# Substitutions in a minibinder against MraZ

The target is the bacterial transcriptional regulator MraZ: MFRGRYEHTMTDKGRISVPAKFRDVLNDKYGEESLIITNFDRCLIVYPLKEWNEIERRAAELPQFKQEVISFLRHLIGNADDSPIDGQGRILLPQSLRNHAQIKRDVVMIGMLTKFEIWAKEIWDEEESKRAYEEFKRSREILSAQGL

The starting design is a 93-residue minibinder: GEEEIKRLLKRAKAVIRELLKVLKEKGFEASDEALKILQEALNAEISPENVEKFYAAGNVFAELENKYGSKSEEVRKAAGEYYNIVDELEDAQ

Modelled complex:
């Protein structure tokens, strides 16, 4: 599973190195290093192709006329792009995805079990320093009732 | 072409030397394997046939940036410059 926090610098052309620990997960669990990148909240989210195919399968089964489903499909599915890992272990972030996440140069990559996130460093620092722990505290009653 | 690759490899060596200087000045440690990979790139003849040694050095920059990037803008800057050289090498081939 993808775990941990990794800081990295994006190239002028929009490439970033996938952390070695994440490449180990891709090789050990998923085999081929095909990735899907899309928009999520204030960041980008990256799925192994196998995990992405399951998301698409489930999304296709949802009631397509519901506003919540339409919004989800437009944002998550509609902005998704294939990004193969190159011979140097890097992925290309298309300009539209960089614009959404406001990624200029410095990034933080966060393991999220079956996927990982890519944040602009300055946005990540804003979220971590002010909101993330307070939201965790508010959520802990629900999470504790579920065994976490 | 070949002349573009040679120019990029010369730049890559300069950035590797800069990284090593920063590591020494800041007292940052690198593993023996990381140092060996960097030294192999520095010792390599400037030739297209040695590009793979410079790609291997790029992984060392990524490792050190992950370890020291929050502590040193100099490490982040050197790593970013090196990654840009790797991009240009890929395009030149």
């Amino acid at each position: 599973m993808f775990r941990g926090r990794y800081e990295h610098t994006m190239t002028d052309k929009g490439r970033i190195s996938v952390p070695a620990k994440f490449r180990d997960v891709l090789n050990d669990k998923y085999g081929e290093e095909s990735l899907i990148i899309t928009n999520f909240d204030r960041c980008l989210i990256v799925y192994p192709l196998k995990e992405w195919n399951e998301i698409e399968r489930r999304a296709a089964e949802l009631p397509q006329f519901k506003q919540e489903v339409i919004s989800f499909l437009r944002h998550l599915i509609g902005n998704a792009d294939d990004s193969p890992i190159d011979g140097q272990g890097r992925i290309l972030l298309p300009q539209s995805l960089r614009n959404h996440a406001q990624i200029k140069r410095d990034v933080v990559m966060i393991g999220m079990l079956t996927k990982f996130e890519i944040w602009a460093k300055e946005i990540w620092d804003e979220e971590e320093s002010k909101r993330a722990y307070e939201e965790f505290k508010r959520s802990r009653e629900i999470l504790s009732a579920q065994g976490l | 072409g070949e002349e573009e690759i040679k120019r990029l490899l010369k730049r890559a060596k300069a950035v590797i030397r800069e990284l090593l200087k920063v590591l020494k000045e800041k007292g940052f440690e690198a593993s023996d394997e990381a140092l060996k990979i960097l030294q192999e790139a520095l010792n390599a003849e400037i030739s297209p046939e040695n590009v793979e040694k410079f790609y291997a050095a790029g992984n060392v920059f990524a490792e050190l940036e992950n370890k020291y990037g929050s502590k040193s803008e100099e490490v982040r800057k050197a790593a970013g410059e090196y990654y840009n050289i790797v991009d240009e090498l890929e395009d030149a081939q």

All structures and binding outcomes here come from computed predictions, and none is measured.

Design 1 has glutamine in place of Glu65 on the binder's third helix. The glutamate lies against the target's His8 and Thr9 and hydrogen-bonds to both, including the Thr9 backbone. Predicted association is disfavored relative to the starting design. The variant cannot be placed reliably, but since glutamine is nearly the same shape, the charge or the carboxylate's hydrogen-bonding pattern probably matters.

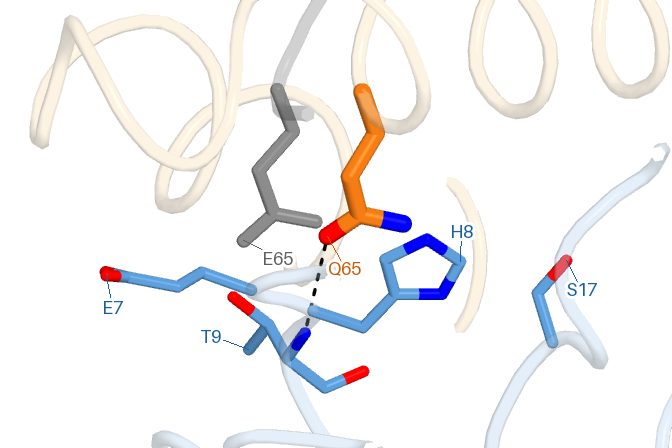
Glutamine (orange) in place of Glu65 (gray), with target Glu7, His8, Thr9 and Ser17 (blue). These views use one predicted model apiece and draw its polar contacts as dashes; the text counts only contacts that most of the models share.

Design 2 puts threonine in place of Ser70, a third-helix residue that just grazes the target's Glu7. Predicted affinity goes down. The binding geometry is uncertain, so I can only suggest that a branched side chain fits poorly here.

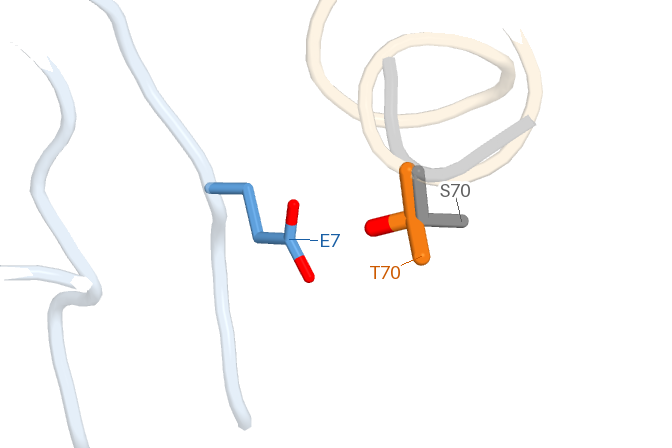
Threonine in place of Ser70, overlaid on the earlier design's pose beside target Glu7.

Design 3 has serine in place of Arg76, which reaches from the fourth helix to brush the target's Thr9 and Asp106. Affinity is lost in the prediction, and no dependable complex emerges. Serine may give up useful reach, or simply support the helix less well.

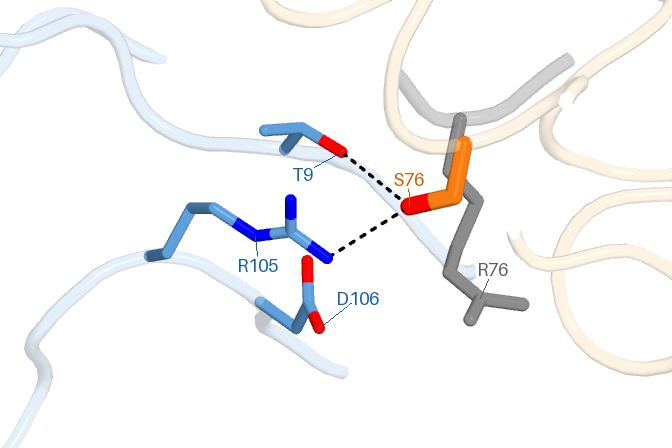
Serine in place of Arg76, with target Thr9, Arg105 and Asp106.

Design 4 tries histidine in place of Ser70, at the same light contact with the target's Glu7. The substitution is predicted to impair binding. There is no trustworthy pose to inspect, but threonine and histidine are both larger than serine, so room may be limited.

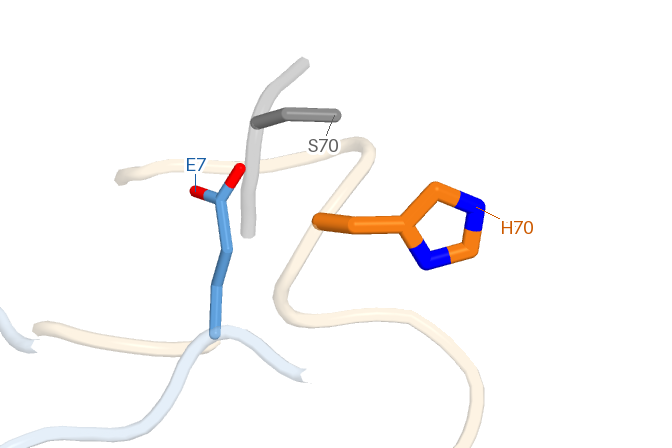
Histidine in place of Ser70, beside target Glu7.

Design 5 puts tryptophan in place of Asp87 on the fourth helix. The aspartate nestles against the target's Thr11, Lys13 and Arg15, hydrogen-bonds to Thr11 and forms salt bridges with Arg15 and Arg90. The calculation suggests far poorer binding. The new contacts are uncertain, but a bulky neutral ring cannot make those salt bridges, which is a likely cost.

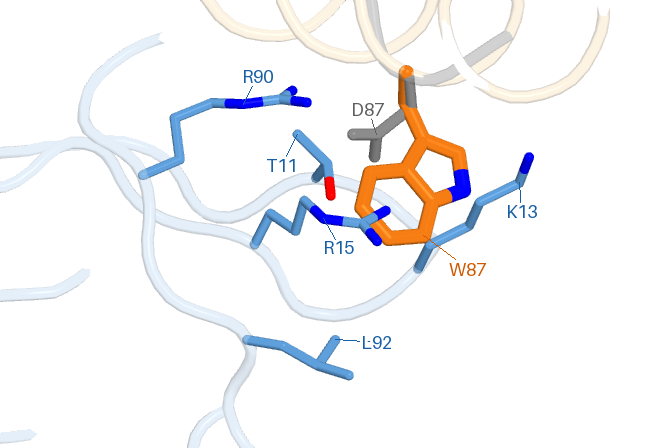
Tryptophan in place of Asp87, overlaid on the earlier design's pose with target Thr11, Lys13, Arg15 and Arg90.

Design 6 has alanine in place of Leu35, a second-helix residue with no persistent contact to the target. The change is neutral for predicted binding and is not kept. Alanine also stays clear of the target, which probably explains the indifference.

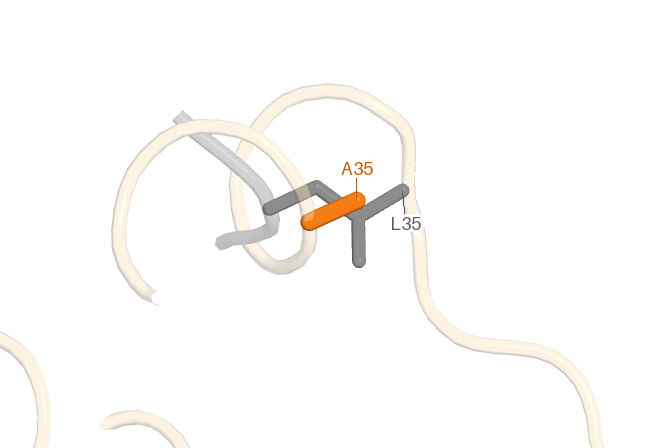
Alanine in place of Leu35, with no target residue near enough to draw.

Design 7 has aspartate in place of Glu88, which sits on the fourth helix and only skims the target's Lys13. Predicted association is on par with the best design so far, still the starting one. Aspartate forms a salt bridge with that lysine, but perhaps adds little because the binder's Asp91 already pairs with it.

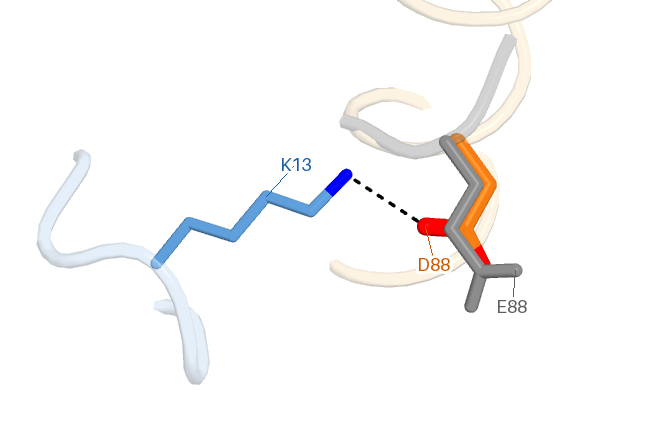
Aspartate in place of Glu88, beside target Lys13.

Design 8 puts valine in place of Glu65, the hydrogen-bonding partner of the target's His8 and Thr9. Computed affinity goes down sharply, leaving no reliable pose. Valine is short and has no polar group, so it plausibly serves this target strand even less well than glutamine does.

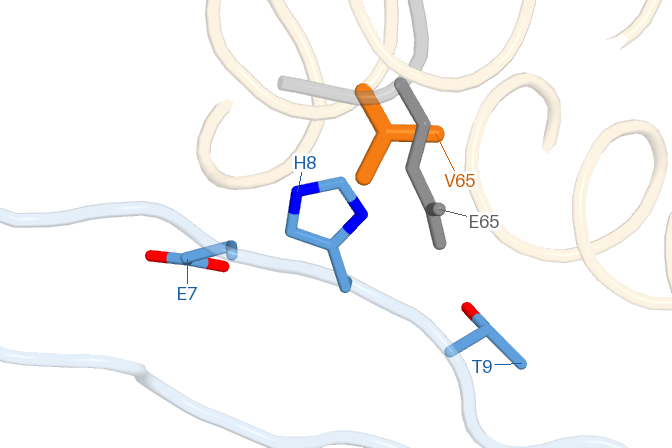
Valine in place of Glu65, with target Glu7, His8 and Thr9.

Design 9 has tryptophan in place of Asp91, which forms a salt bridge from the end of the fourth helix to the target's Lys13. Predicted affinity is lost as a result. With the complex poorly defined, either the missing charge or the added bulk could be responsible.

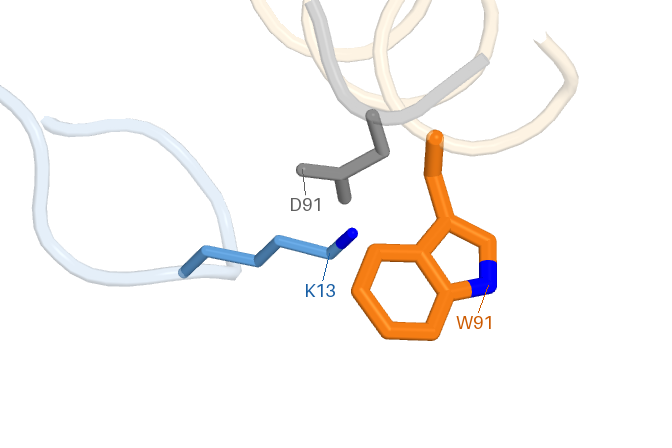
Tryptophan in place of Asp91, beside target Lys13.

Design 10 tries proline in place of Asp87, the partner of the target's Thr11, Lys13, Arg15 and Arg90. This severely impairs modelled binding, and the binder finds no convincing position. Proline removes the carboxylate and, lacking a backbone amide hydrogen, may also distort the fourth helix.

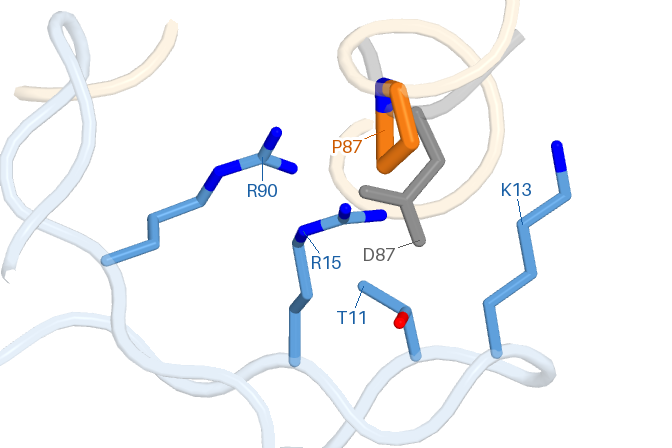
Proline in place of Asp87, overlaid on the earlier design's pose with target Thr11, Lys13, Arg15 and Arg90.

Design 11 puts leucine in place of Gly80, where the fourth helix makes glancing contact with the target's Thr9. The prediction points to much poorer binding. I suspect that glycine lets the helix approach the target strand and leucine gets in the way, although the model is too uncertain to show a clash.

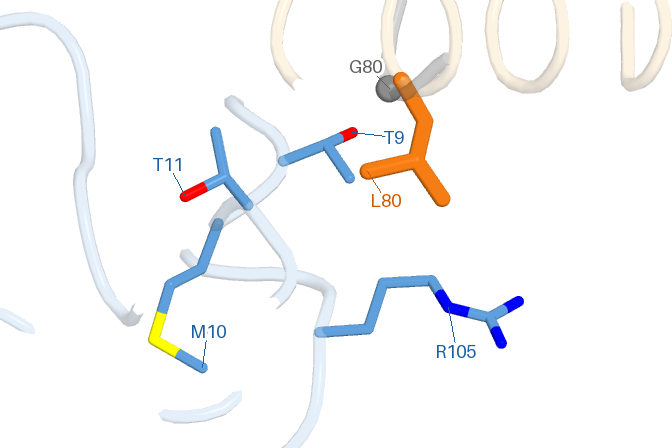
Leucine in place of Gly80, with target Thr9, Met10, Thr11 and Arg105.

Design 12 has serine in place of Asp87, again at the hydrogen bond to the target's Thr11 and the salt bridges to its Arg15 and Arg90. This is strongly unfavorable for predicted binding. No firm pose results, but serine is small and polar, so lost charge looks a better common explanation at this position than bulk.

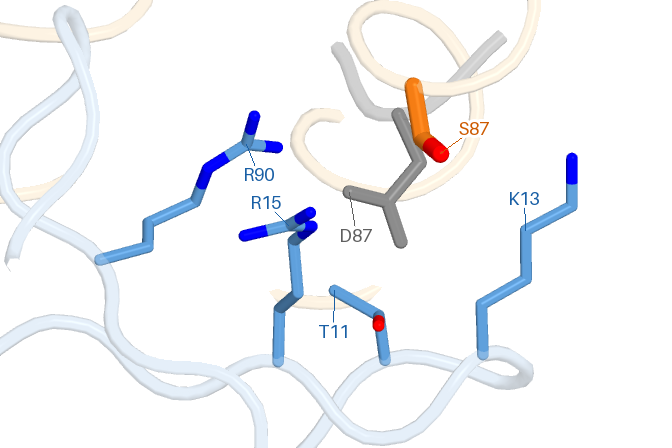
Serine in place of Asp87, with target Thr11, Lys13, Arg15 and Arg90.

Design 13 has aspartate in place of Asn66 on the third helix. The asparagine rests on the target's Tyr6 and hydrogen-bonds to the backbone of its Glu7. Predicted association is strongly favored over the starting design, making this the best design so far, and Asp66 is carried forward. The aspartate lies against the target's Pro19 and hydrogen-bonds to its His8 and the backbone of its Ala20. A carboxylate is a good acceptor for an exposed backbone amide, which may explain the gain. The surroundings shift too: the binder's Ser70 and Arg76 settle against target Glu7, while binder Glu73 nears the like charge of target Asp106. Binder Glu65 loses its packing and side-chain hydrogen bond with target Thr9, and binder Tyr83 leaves target His8.

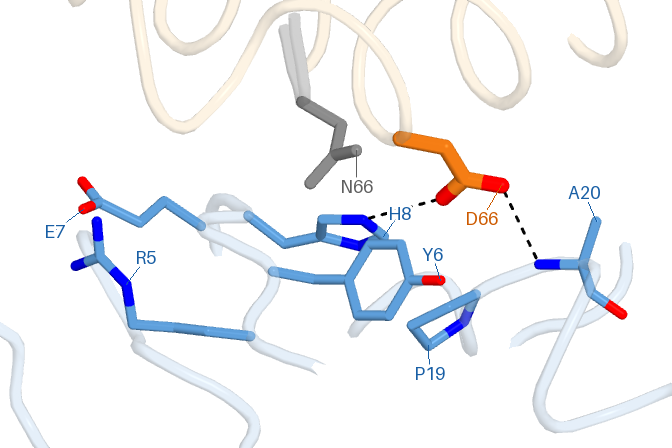
Aspartate in place of Asn66, with target Tyr6, Glu7, His8, Pro19 and Ala20.

Design 14 puts serine in place of Asp87, now alongside Asp66. Here Asp87 still touches the target's Lys13, hydrogen-bonds to its Thr11 and pairs with its Arg15 and Arg90. Predicted affinity goes down steeply from the best design so far. Serine only grazes target Lys13 and Arg90. Binder Glu73 gains a salt bridge to target Arg105, and binder Tyr83 gains packing and a backbone hydrogen bond with target Arg90, but these apparently cannot replace the aspartate's interactions.

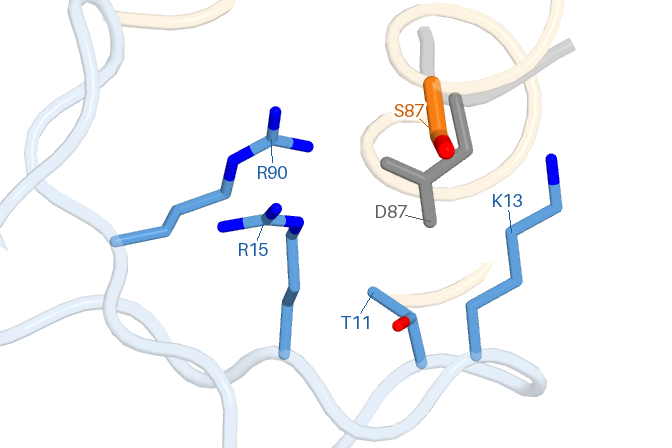
Serine in place of Asp87, surrounded by target Thr11, Lys13, Arg15 and Arg90.

Design 15 has leucine in place of Arg76, which now lies along the target's Glu7 and His8 and forms salt bridges with its Glu7 and Asp106. Predicted affinity is neither gained nor lost, so arginine stays. Leucine keeps only the His8 contact. Binder Tyr83 and Asp87 close onto target Thr9 and Thr11 respectively, and binder Glu73 no longer sits near target Asp106. These shifts may offset the lost bridges. Leucine may also supply bulk that serine lacks, though serine was tried with Asn66 still present.

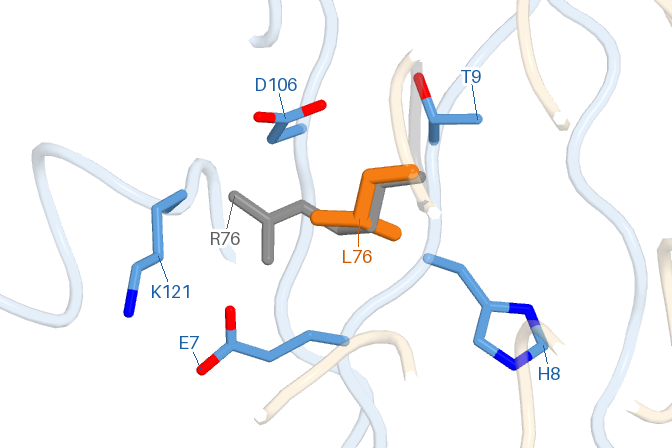
Leucine in place of Arg76, with target Glu7, His8, Thr9, Asp106 and Lys121.

Design 16 tries glutamate in place of Asn84 on the fourth helix. The asparagine sits against the target's Thr11 and Asp12, hydrogen-bonding to the latter's side chain and backbone. The substitution leaves predicted binding about where it was and is not kept. Glutamate retains the packing and backbone bond and gains a salt bridge to target Arg105, but trades the side-chain bond for a like-charge approach to Asp12. These effects plausibly cancel. Nearby, binder Asp87 gains packing against target Thr11 as binder Tyr83 loses it.

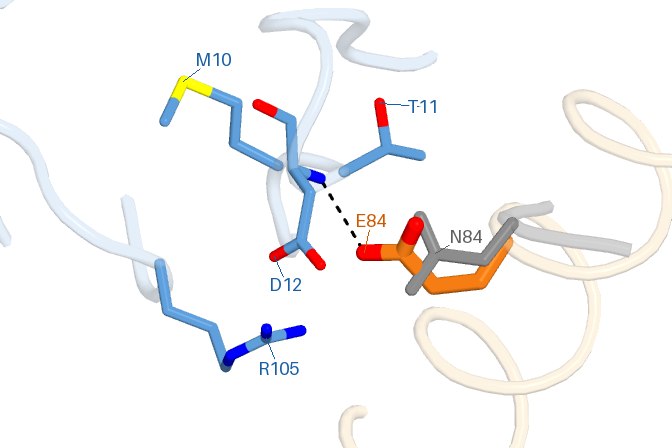
Glutamate in place of Asn84, with target Met10, Thr11, Asp12 and Arg105.

Design 17 puts phenylalanine in place of Tyr83, whose ring extends from the fourth helix onto the target's Thr11 and Ser17. The calculation suggests better binding than the best design so far, and the substitution is kept. Phenylalanine holds the Ser17 contact and releases Thr11, against which binder Asp87 now packs. Dropping the hydroxyl may spare the cost of burying a polar group, though the contacts alone do not settle this.

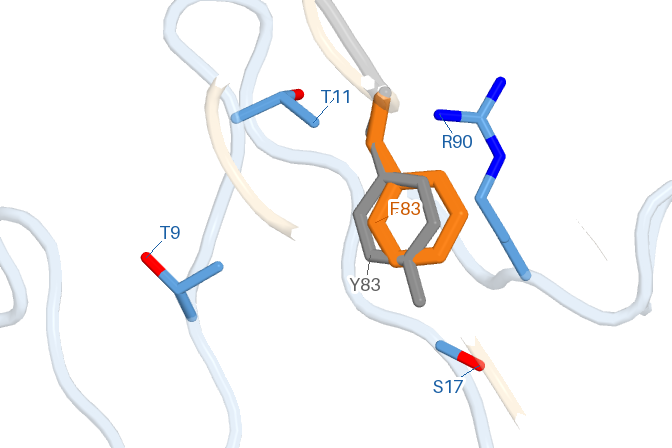
Phenylalanine in place of Tyr83, with target Thr9, Thr11, Ser17 and Arg90.

The best design overall carries Asp66 and Phe83 and is predicted to bind far better than the start, with a well-defined modelled interface: GEEEIKRLLKRAKAVIRELLKVLKEKGFEASDEALKILQEALNAEISPENVEKFYAAGNVFAELEDKYGSKSEEVRKAAGEYFNIVDELEDAQ

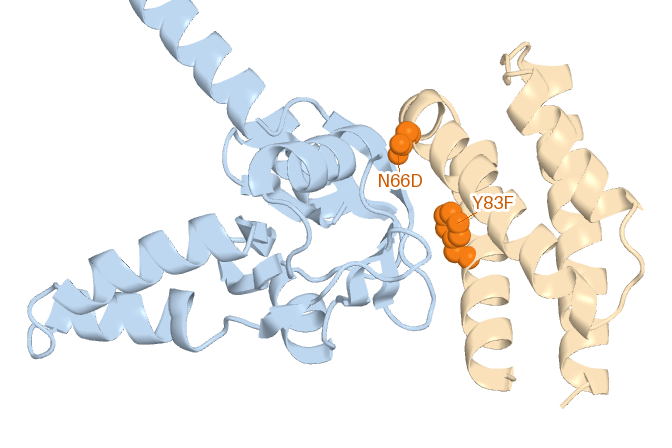
The final complex, with the target pale blue, the binder pale orange and the side chains that differ from the start as orange spheres.

Against MraZ, the predictions favor precisely placed carboxylates on the binder's third and fourth helices. On the third, Glu65 engages the target's His8 and Thr9 backbone, while Asp66 reaches its Tyr6, His8, Pro19 and Ala20 backbone. At both positions the acid ranks above the matching amide. On the fourth, Asp87 meets the target's Thr11, Lys13, Arg15 and Arg90, and every replacement tried carries a large predicted cost. Binder Asp91, paired with target Lys13, is preferred to tryptophan.

Between these acidic sites, the predictions favor phenylalanine over tyrosine at binder position 83, against target Ser17, and small residues at positions 70 and 80, where the larger ones tried all rank lower. Position 76 appears to need a sizeable side chain, with arginine and leucine comparable. An added salt bridge from position 84 or 88 brings no clear predicted benefit. Binder Tyr55 and Glu90 contact target Gln88 and Arg90 respectively, but their importance is untested. On these predictions, the main things to avoid are removing the carboxylates at 65, 66 and 87 and adding bulk at Gly80.